Mutations in a minibinder against a Fido domain-containing protein

The target is a Fido domain-containing protein from Megasphaera cerevisiae.

Target sequence: MNTNKQIIQLLYEDVIGCHEELEKSFGDNNKGVRDSGLIESAIYAPFSGFGDHDFYPSVIEKAACLFYGLNKNHGFVDGNKRTALHCTSIFLFINDLEINATQDELVEISTGIADSKQSKETDCEMLITWFEAHIVNINT

Starting binder sequence: MSSADEELIERLASEILEWAIALKPLDDDDDDDDDDFNDDDLDRIFRRFRRFFARILDRLRRRR

In silico complex, binder last:
């Protein structure tokens, strides 16, 4: 009958852990968080809405919003692009999806969002379209 | 965790390592890099990603 799953949200500690793992792995010490409020904003926005109306109802729409906020809000001193993609990949994976794109495509979308002069709404709509074209189910 | 899950975790860890290296010089700081990672470095980083990913996914799946 109903097979709807609750969409698993990353918490602040999960996102911080992703960023710290990247710093530790690449030896990038003493960078850390620039503005924790901007990180929290990026984490909460995908699950925002009014009442029981969800602004980003699908996993893909939530992933686009998360990627945008972590990349664009610049909540970390460094590694915002890497952290955004790392967290988004984990978010997708735990929700049974994965990104299927070339390394060049991933670099282009990451830098494109970071450099964009368009509104959040325009960028998120573009990201949703991009993810729909590049996300596949994990071996269901 | 099944054998299929282990293979998926290894694939994701490998993909994250690959694009994280590609993005590192393009990220927000001026630490364009000086880093050449030898095979021992890459093995260490891959195993770190794999452990981290296994742990975080296990925790997140328990929240379902």
């Amino acid at each position: 009958m109903n097979t709807n799953k609750q969409i698993i949200q990353l918490l602040y500690e999960d996102v911080i852990g992703c960023h710290e793992e990247l710093e530790k792995s690449f030896g990038d010490n003493n960078k850390g968080v620039r503005d924790s409020g901007l990180i929290e904003s990026a984490i909460y926005a995908p699950f925002s809405g009014f009442g029981d109306h969800d602004f980003y109802p699908s996993v893909i729409e939530k992933a686009a919003c998360l990627f945008y906020g972590l990349n664009k809000n610049h909540g970390f001193v460094d590694g915002n692009k890497r952290t955004a993609l790392h967290c988004t990949s984990i978010f997708l994976f735990i929700n049974d999806l994965e990104i299927n794109a070339t390394q060049d495509e991933l670099v282009e979308i990451s830098t494109g969002i970071a450099d964009s002069k368009q509104s959040k709404e325009t960028d998120c709509e573009m990201l949703i379209t991009w993810f729909e074209a590049h996300i596949v189910n994990i071996n269901t | 965790m099944s054998s299929a899950d282990e293979e998926l975790i290894e694939r994701l860890a490998s993909e994250i390592l690959e694009w994280a290296i590609a993005l590192k010089p393009l990220d927000d700081d001026d630490d364009d890099d000086d880093d050449d990672f030898n095979d021992d470095d890459l093995d260490r980083i891959f195993r770190r990603f794999r452990r981290f990913f296994a742990r975080i996914l296990d925790r997140l799946r328990r929240r379902r």

All structures and binding effects here are computed predictions, and none is measured.

1. The modeled complex suggests that W19S, versus the starting design, loosens binding. In the binder's first helix, Trp19 lies against target Arg82, Leu85, His86 and Leu106. Serine gives up these contacts and makes only a backbone hydrogen bond to target Gln103, which probably cannot repay the loss of a large buried ring. Trp19 stays.

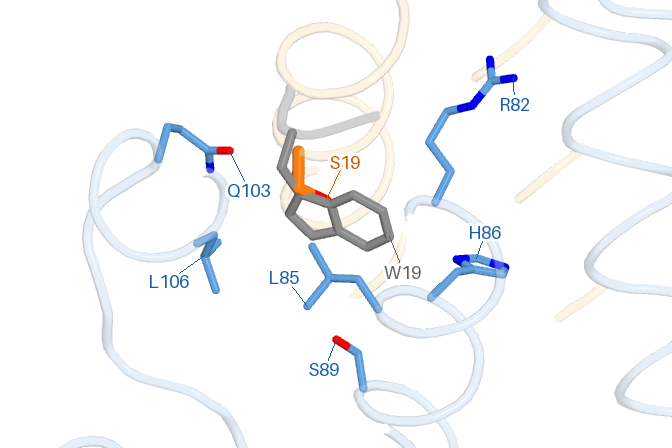
W19S, with the old side chain in gray, the new one in orange and target residues, including Arg82, Leu85, His86, Gln103 and Leu106, in blue. Only one of the repeated predictions is pictured each time, with dashes for its possible hydrogen bonds; a bond that most other predictions lack is treated as absent in the text.

2. Upon A20G, the complex is predicted to form about as readily. The methyl group of Ala20, in the first helix, rests on target Phe26, whereas glycine only grazes Phe26 and His86. Nearby contacts shift in both directions. The methyl seems to contribute little, and the starting design is kept.

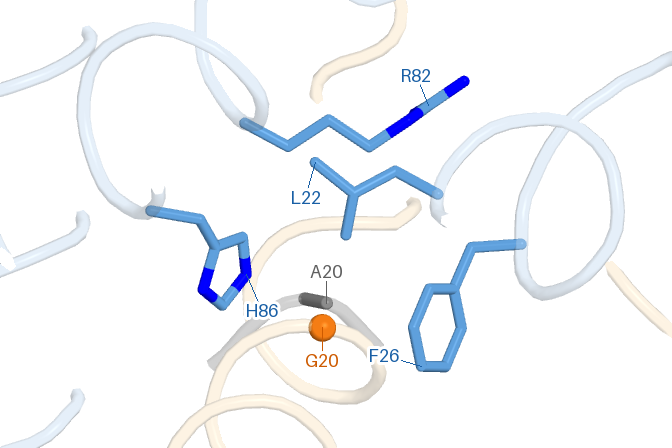
A20G beside target Leu22, Phe26, Arg82 and His86.

3. Under L23Q, predicted binding is worse. Leu23, late in the first helix, nestles among target Lys81, Arg82, Val107 and Ser110. Glutamine hardly reaches Val107, and neighboring binder Lys24 loses its salt bridge to target Asp28. A polar amide appears to suit this site less well than a branched hydrocarbon, so Leu23 stays.

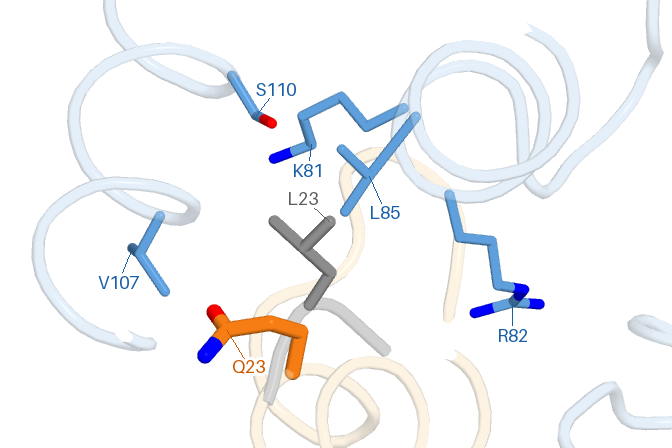
L23Q among target Lys81, Arg82, Leu85, Val107 and Ser110.

4. Computed affinity following I16S turns out essentially unchanged. Ile16, in the first helix, leans on target His86, which serine only brushes. That so small a residue can stand in suggests that isoleucine gains little from this contact. The mutation is not carried forward.

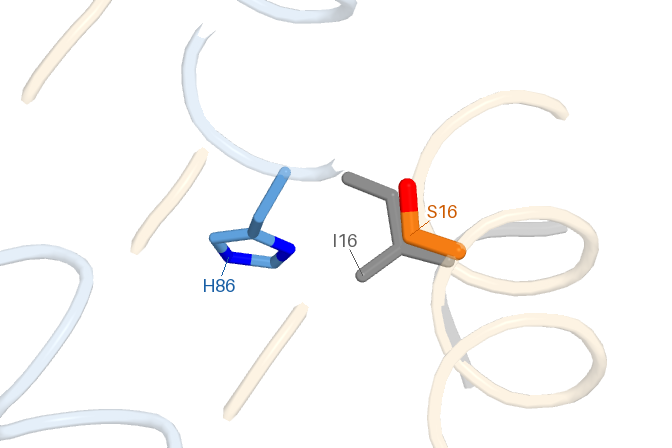
I16S next to target His86.

5. The model suggests that F49T loosens binding relative to the starting design. Phe49, in the second helix, covers target Glu21, Leu22 and Ser25, while threonine keeps just a faint contact with Ser25. The shorter side chain probably leaves this part of the target helix uncovered. Phe49 is retained.

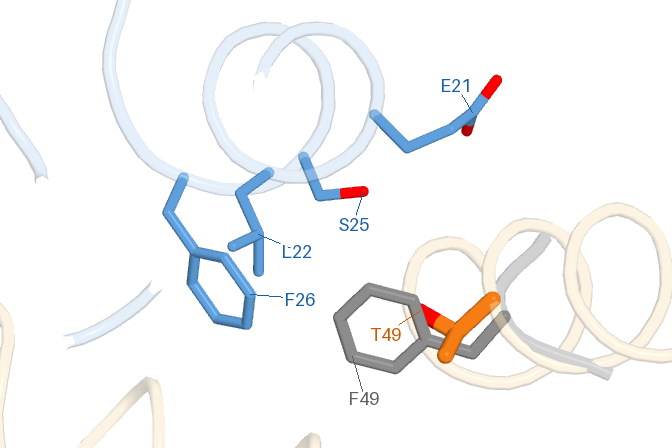
F49T facing target Glu21, Leu22, Ser25 and Phe26.

6. Upon I21R, the complex is expected to form less readily. Both side chains reach target Phe26 from the first helix, so the direct contact does not explain the result. A charged residue may simply be a poorer neighbor for the aromatic ring. The starting design remains the best so far.

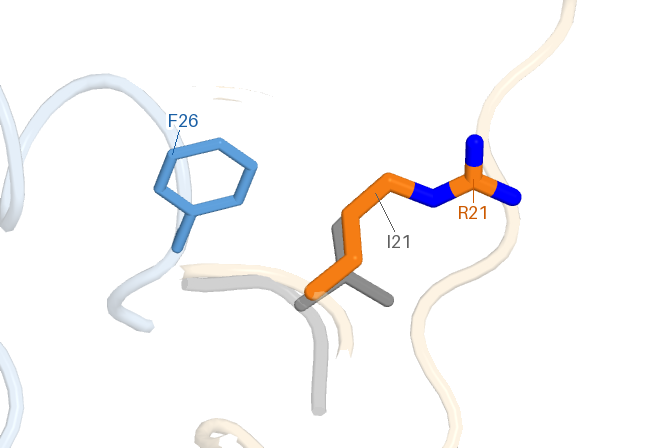
I21R beside target Phe26.

7. Under L26I, modeled binding is worse. At the end of the first helix, binder Leu26 touches target Thr111 and makes a backbone hydrogen bond to target Lys81. Isoleucine keeps Thr111 and adds target Val107, but the hydrogen bond disappears. Branching closer to the main chain may disturb the geometry that bond needs. Leu26 stays.

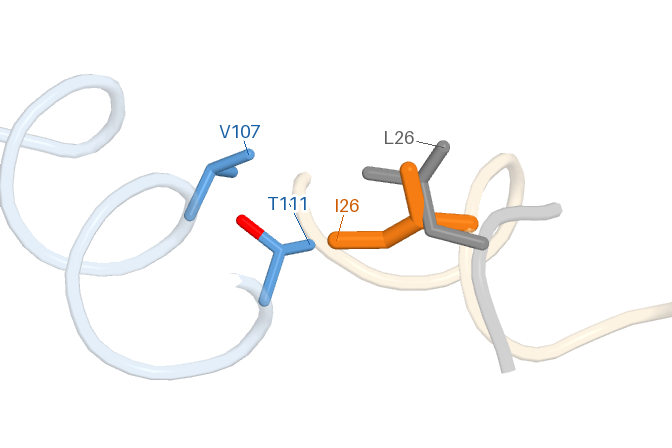
L26I near target Val107 and Thr111.

8. Predicted affinity following R63V turns out lower. Arg63, at the end of the second helix, lies along target Leu11 and forms a salt bridge with target Asp14. Valine makes no lasting contact with the target, presumably because it has neither the reach nor the charge. Arg63 is kept.

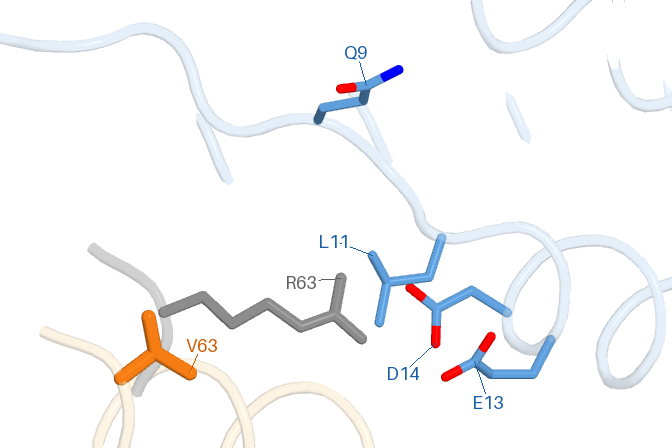
R63V with target Gln9, Leu11, Glu13 and Asp14.

9. The modeled complex suggests that F37L does not appreciably change binding. Phe37, in the loop between the binder's helices, meets target Phe26, and leucine does the same without altering other contacts. A nonpolar side chain seems sufficient here, aromatic or not. With no gain, Phe37 stays.

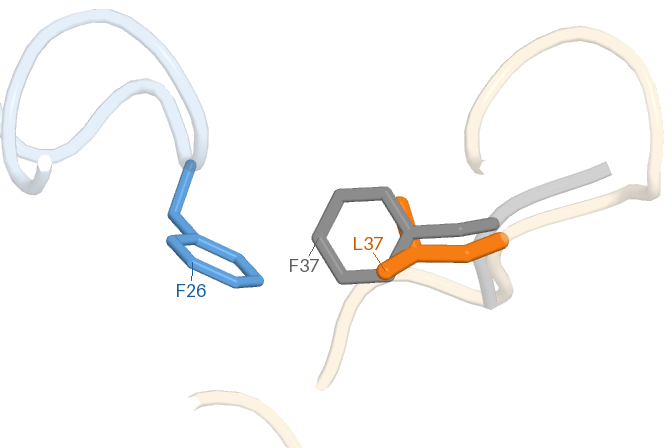
F37L next to target Phe26.

10. Upon R63W, the complex is predicted to form less readily. Tryptophan loses arginine's contact with target Leu11 and its salt bridge to target Asp14, and finds no stable partner. Since a large neutral residue also fares worse, as valine does, charge probably matters more than bulk. Arg63 remains.

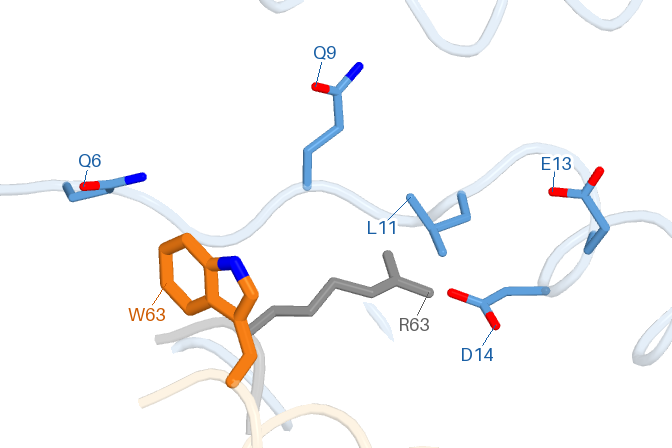
R63W with target Gln6, Gln9, Leu11, Glu13 and Asp14.

11. Under I56E, computed binding is about the same. Ile56, in the second helix, sits against target Asp14 and Ile90. Glutamate gives up that packing and brings a negative charge close to Asp14. This looks unfavorable, and the contacts do not explain why it is tolerated. The mutation is not kept.

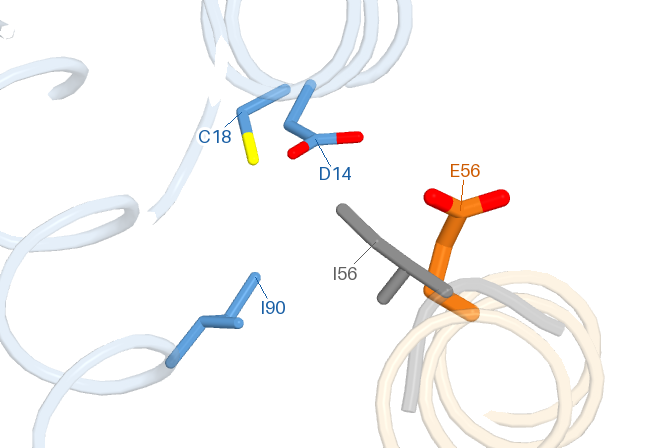
I56E facing target Asp14, Cys18 and Ile90.

12. Predicted affinity following I16Q turns out much the same. Glutamine preserves isoleucine's contact with target His86 and adds hydrogen bonds to target His86 and Ser89. These bonds may only repay the cost of stripping water from the amide. The starting design is still the best so far.

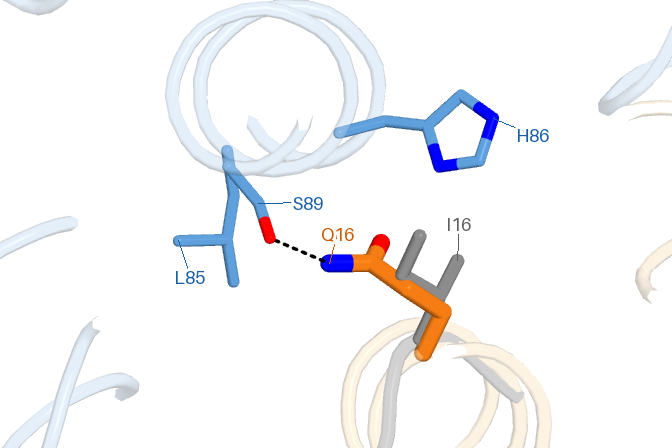
I16Q beside target Leu85, His86 and Ser89.

13. The model suggests that K24M loosens binding. Binder Lys24, in the first helix, runs alongside target Phe26 and Arg82 and pairs with the carboxylate of target Asp28. Methionine holds on to Phe26 alone. Its length is similar, so the missing positive charge is the likely cause. Lys24 stays.

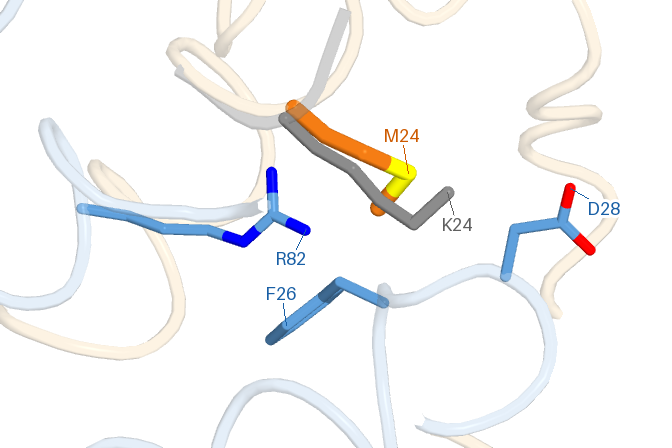
K24M among target Phe26, Asp28 and Arg82.

14. Upon I21L, the complex is predicted to form more readily. Leucine contacts target Phe26 just as isoleucine does, but binder Ile16 now reaches target Ser89, and binder Trp19 reaches target Ile99 and Gln103. Leucine generally favors helices more than isoleucine and may help the first helix settle against the target. The I21L variant becomes the best design so far.

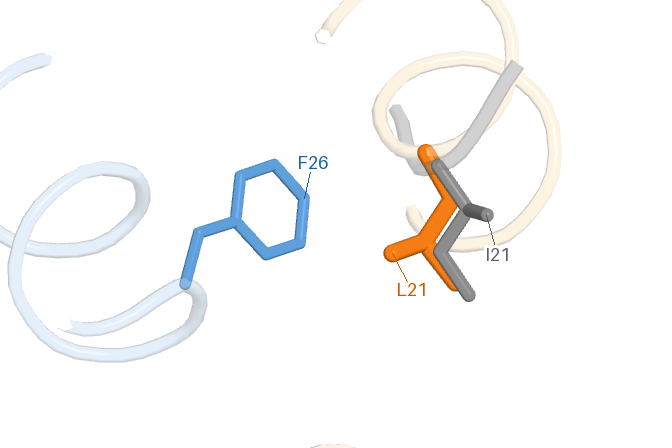
I21L beside target Phe26.

15. Under R63L, predicted binding is worse than for the I21L design. Leucine replaces neither the contact with target Leu11 nor the salt bridge to target Asp14, and has no persistent hold on the target. This strengthens the inference that the position needs a positive charge. Arg63 is retained.

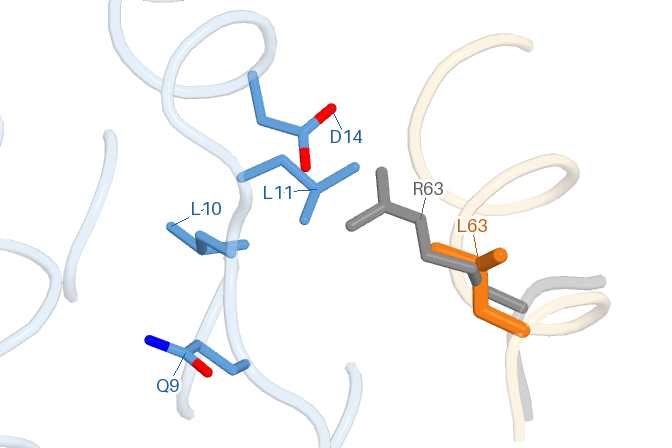
R63L with target Gln9, Leu10, Leu11 and Asp14.

16. Computed affinity following L21K turns out lower. Lysine still meets target Phe26, but the contacts that binder Ile16 and Trp19 gain with Leu21 vanish, and Trp19 returns to target Arg82 and His86. As with arginine, a long cationic side chain seems less suitable here than a nonpolar one. Leu21 stays.

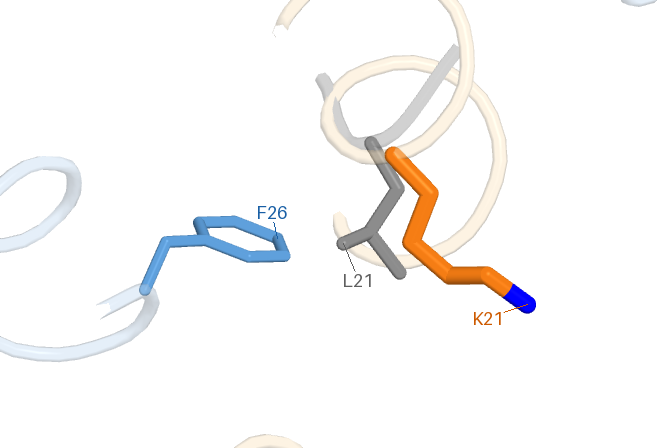
L21K beside target Phe26.

17. The modeled complex suggests that I16L, versus the best design so far, tightens binding. Isoleucine touches target His86 and Ser89, and leucine extends this to target Leu85. Farther away, binder Arg63 gains a salt bridge to target Glu13, while some other packing is lost. Serine and glutamine make little difference in the starting design, so the benefit may lie in leucine's particular shape. I16L is carried forward with I21L.

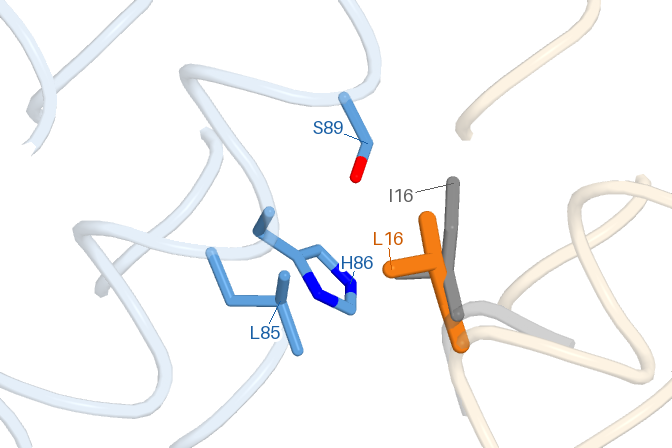
I16L beside target Leu85, His86 and Ser89.

18. Upon K24Y, the complex is predicted to form far less readily. Tyrosine stays against target Phe26 and hydrogen bonds to its backbone, but loses target Arg82 and the salt bridge to target Asp28. Binder Leu16, Ala20 and Leu23 also shed contacts. The charge is gone, as with methionine, and the bulky ring may additionally unseat the helix. Binder Lys24 is kept.

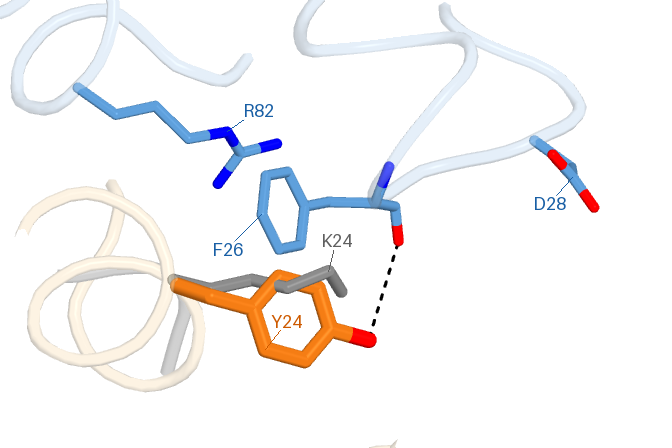
K24Y among target Phe26, Asp28 and Arg82.

19. Under W19F, modeled binding is worse. Trp19 now spans target Leu85, Ile99, Gln103 and Leu106. Phenylalanine keeps Leu85 and Leu106, adds target Val107 and Ser110 and makes a backbone hydrogen bond to Gln103, but no longer reaches Ile99. Binder Glu18 and Ala22 also let go of Gln103. Together with the serine result, this suggests that the site favors the full indole ring. Trp19 stays.

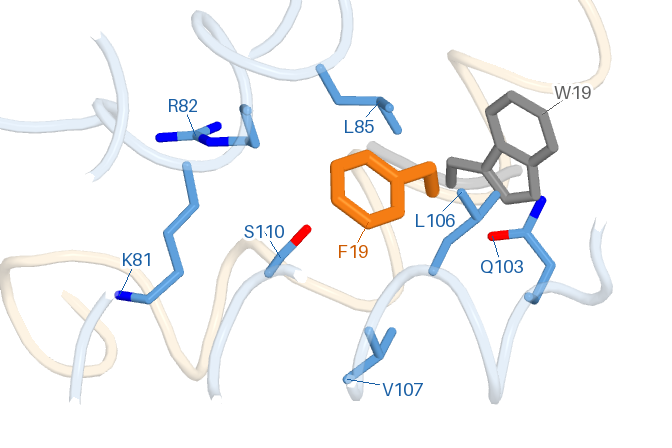
W19F among target residues including Leu85, Gln103, Leu106, Val107 and Ser110.

The best design overall carries I16L and I21L. It is predicted to bind better than the starting design, and its interface is modeled with confidence.

Final binder sequence: MSSADEELIERLASELLEWALALKPLDDDDDDDDDDFNDDDLDRIFRRFRRFFARILDRLRRRR

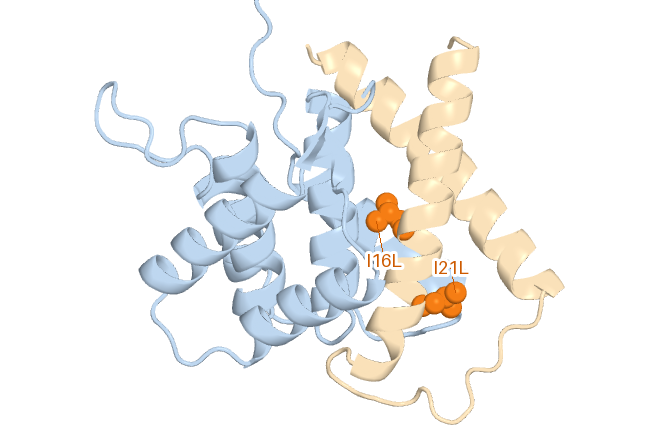
The whole final complex, with the target in pale blue, the binder in pale orange and the side chains changed by I16L and I21L as orange spheres.

Against this target, the predictions favor a first helix with well-fitted nonpolar side chains. Binder Trp19 belongs against target Leu85, Ile99 and Leu106, and binder Leu23 among target Lys81, Arg82 and Val107. Leucine is preferred to isoleucine at binder position 16, by target Leu85 and His86, at position 21, by target Phe26, and at position 26, by target Lys81 and Thr111. On the second helix, the predictions favor the large ring of Phe49 near target Leu22. They also favor long, positive side chains facing acidic ones, pairing binder Lys24 with target Asp28, and binder Arg63 with target Asp14 and Glu13.

The changes to avoid, by these predictions, are removing either of those charges, especially with tyrosine at binder position 24, shrinking Trp19 or Phe49, making Leu23 polar and placing a positive charge at position 21. Extra hydrogen bonds from position 16 bring no computed gain. Binder positions 20, 37 and 56 each tolerate the substitution tried. Binder Asp27 and Asp28 hydrogen bond to the backbone around target Asn80 in the model, but no trial tests how much they contribute.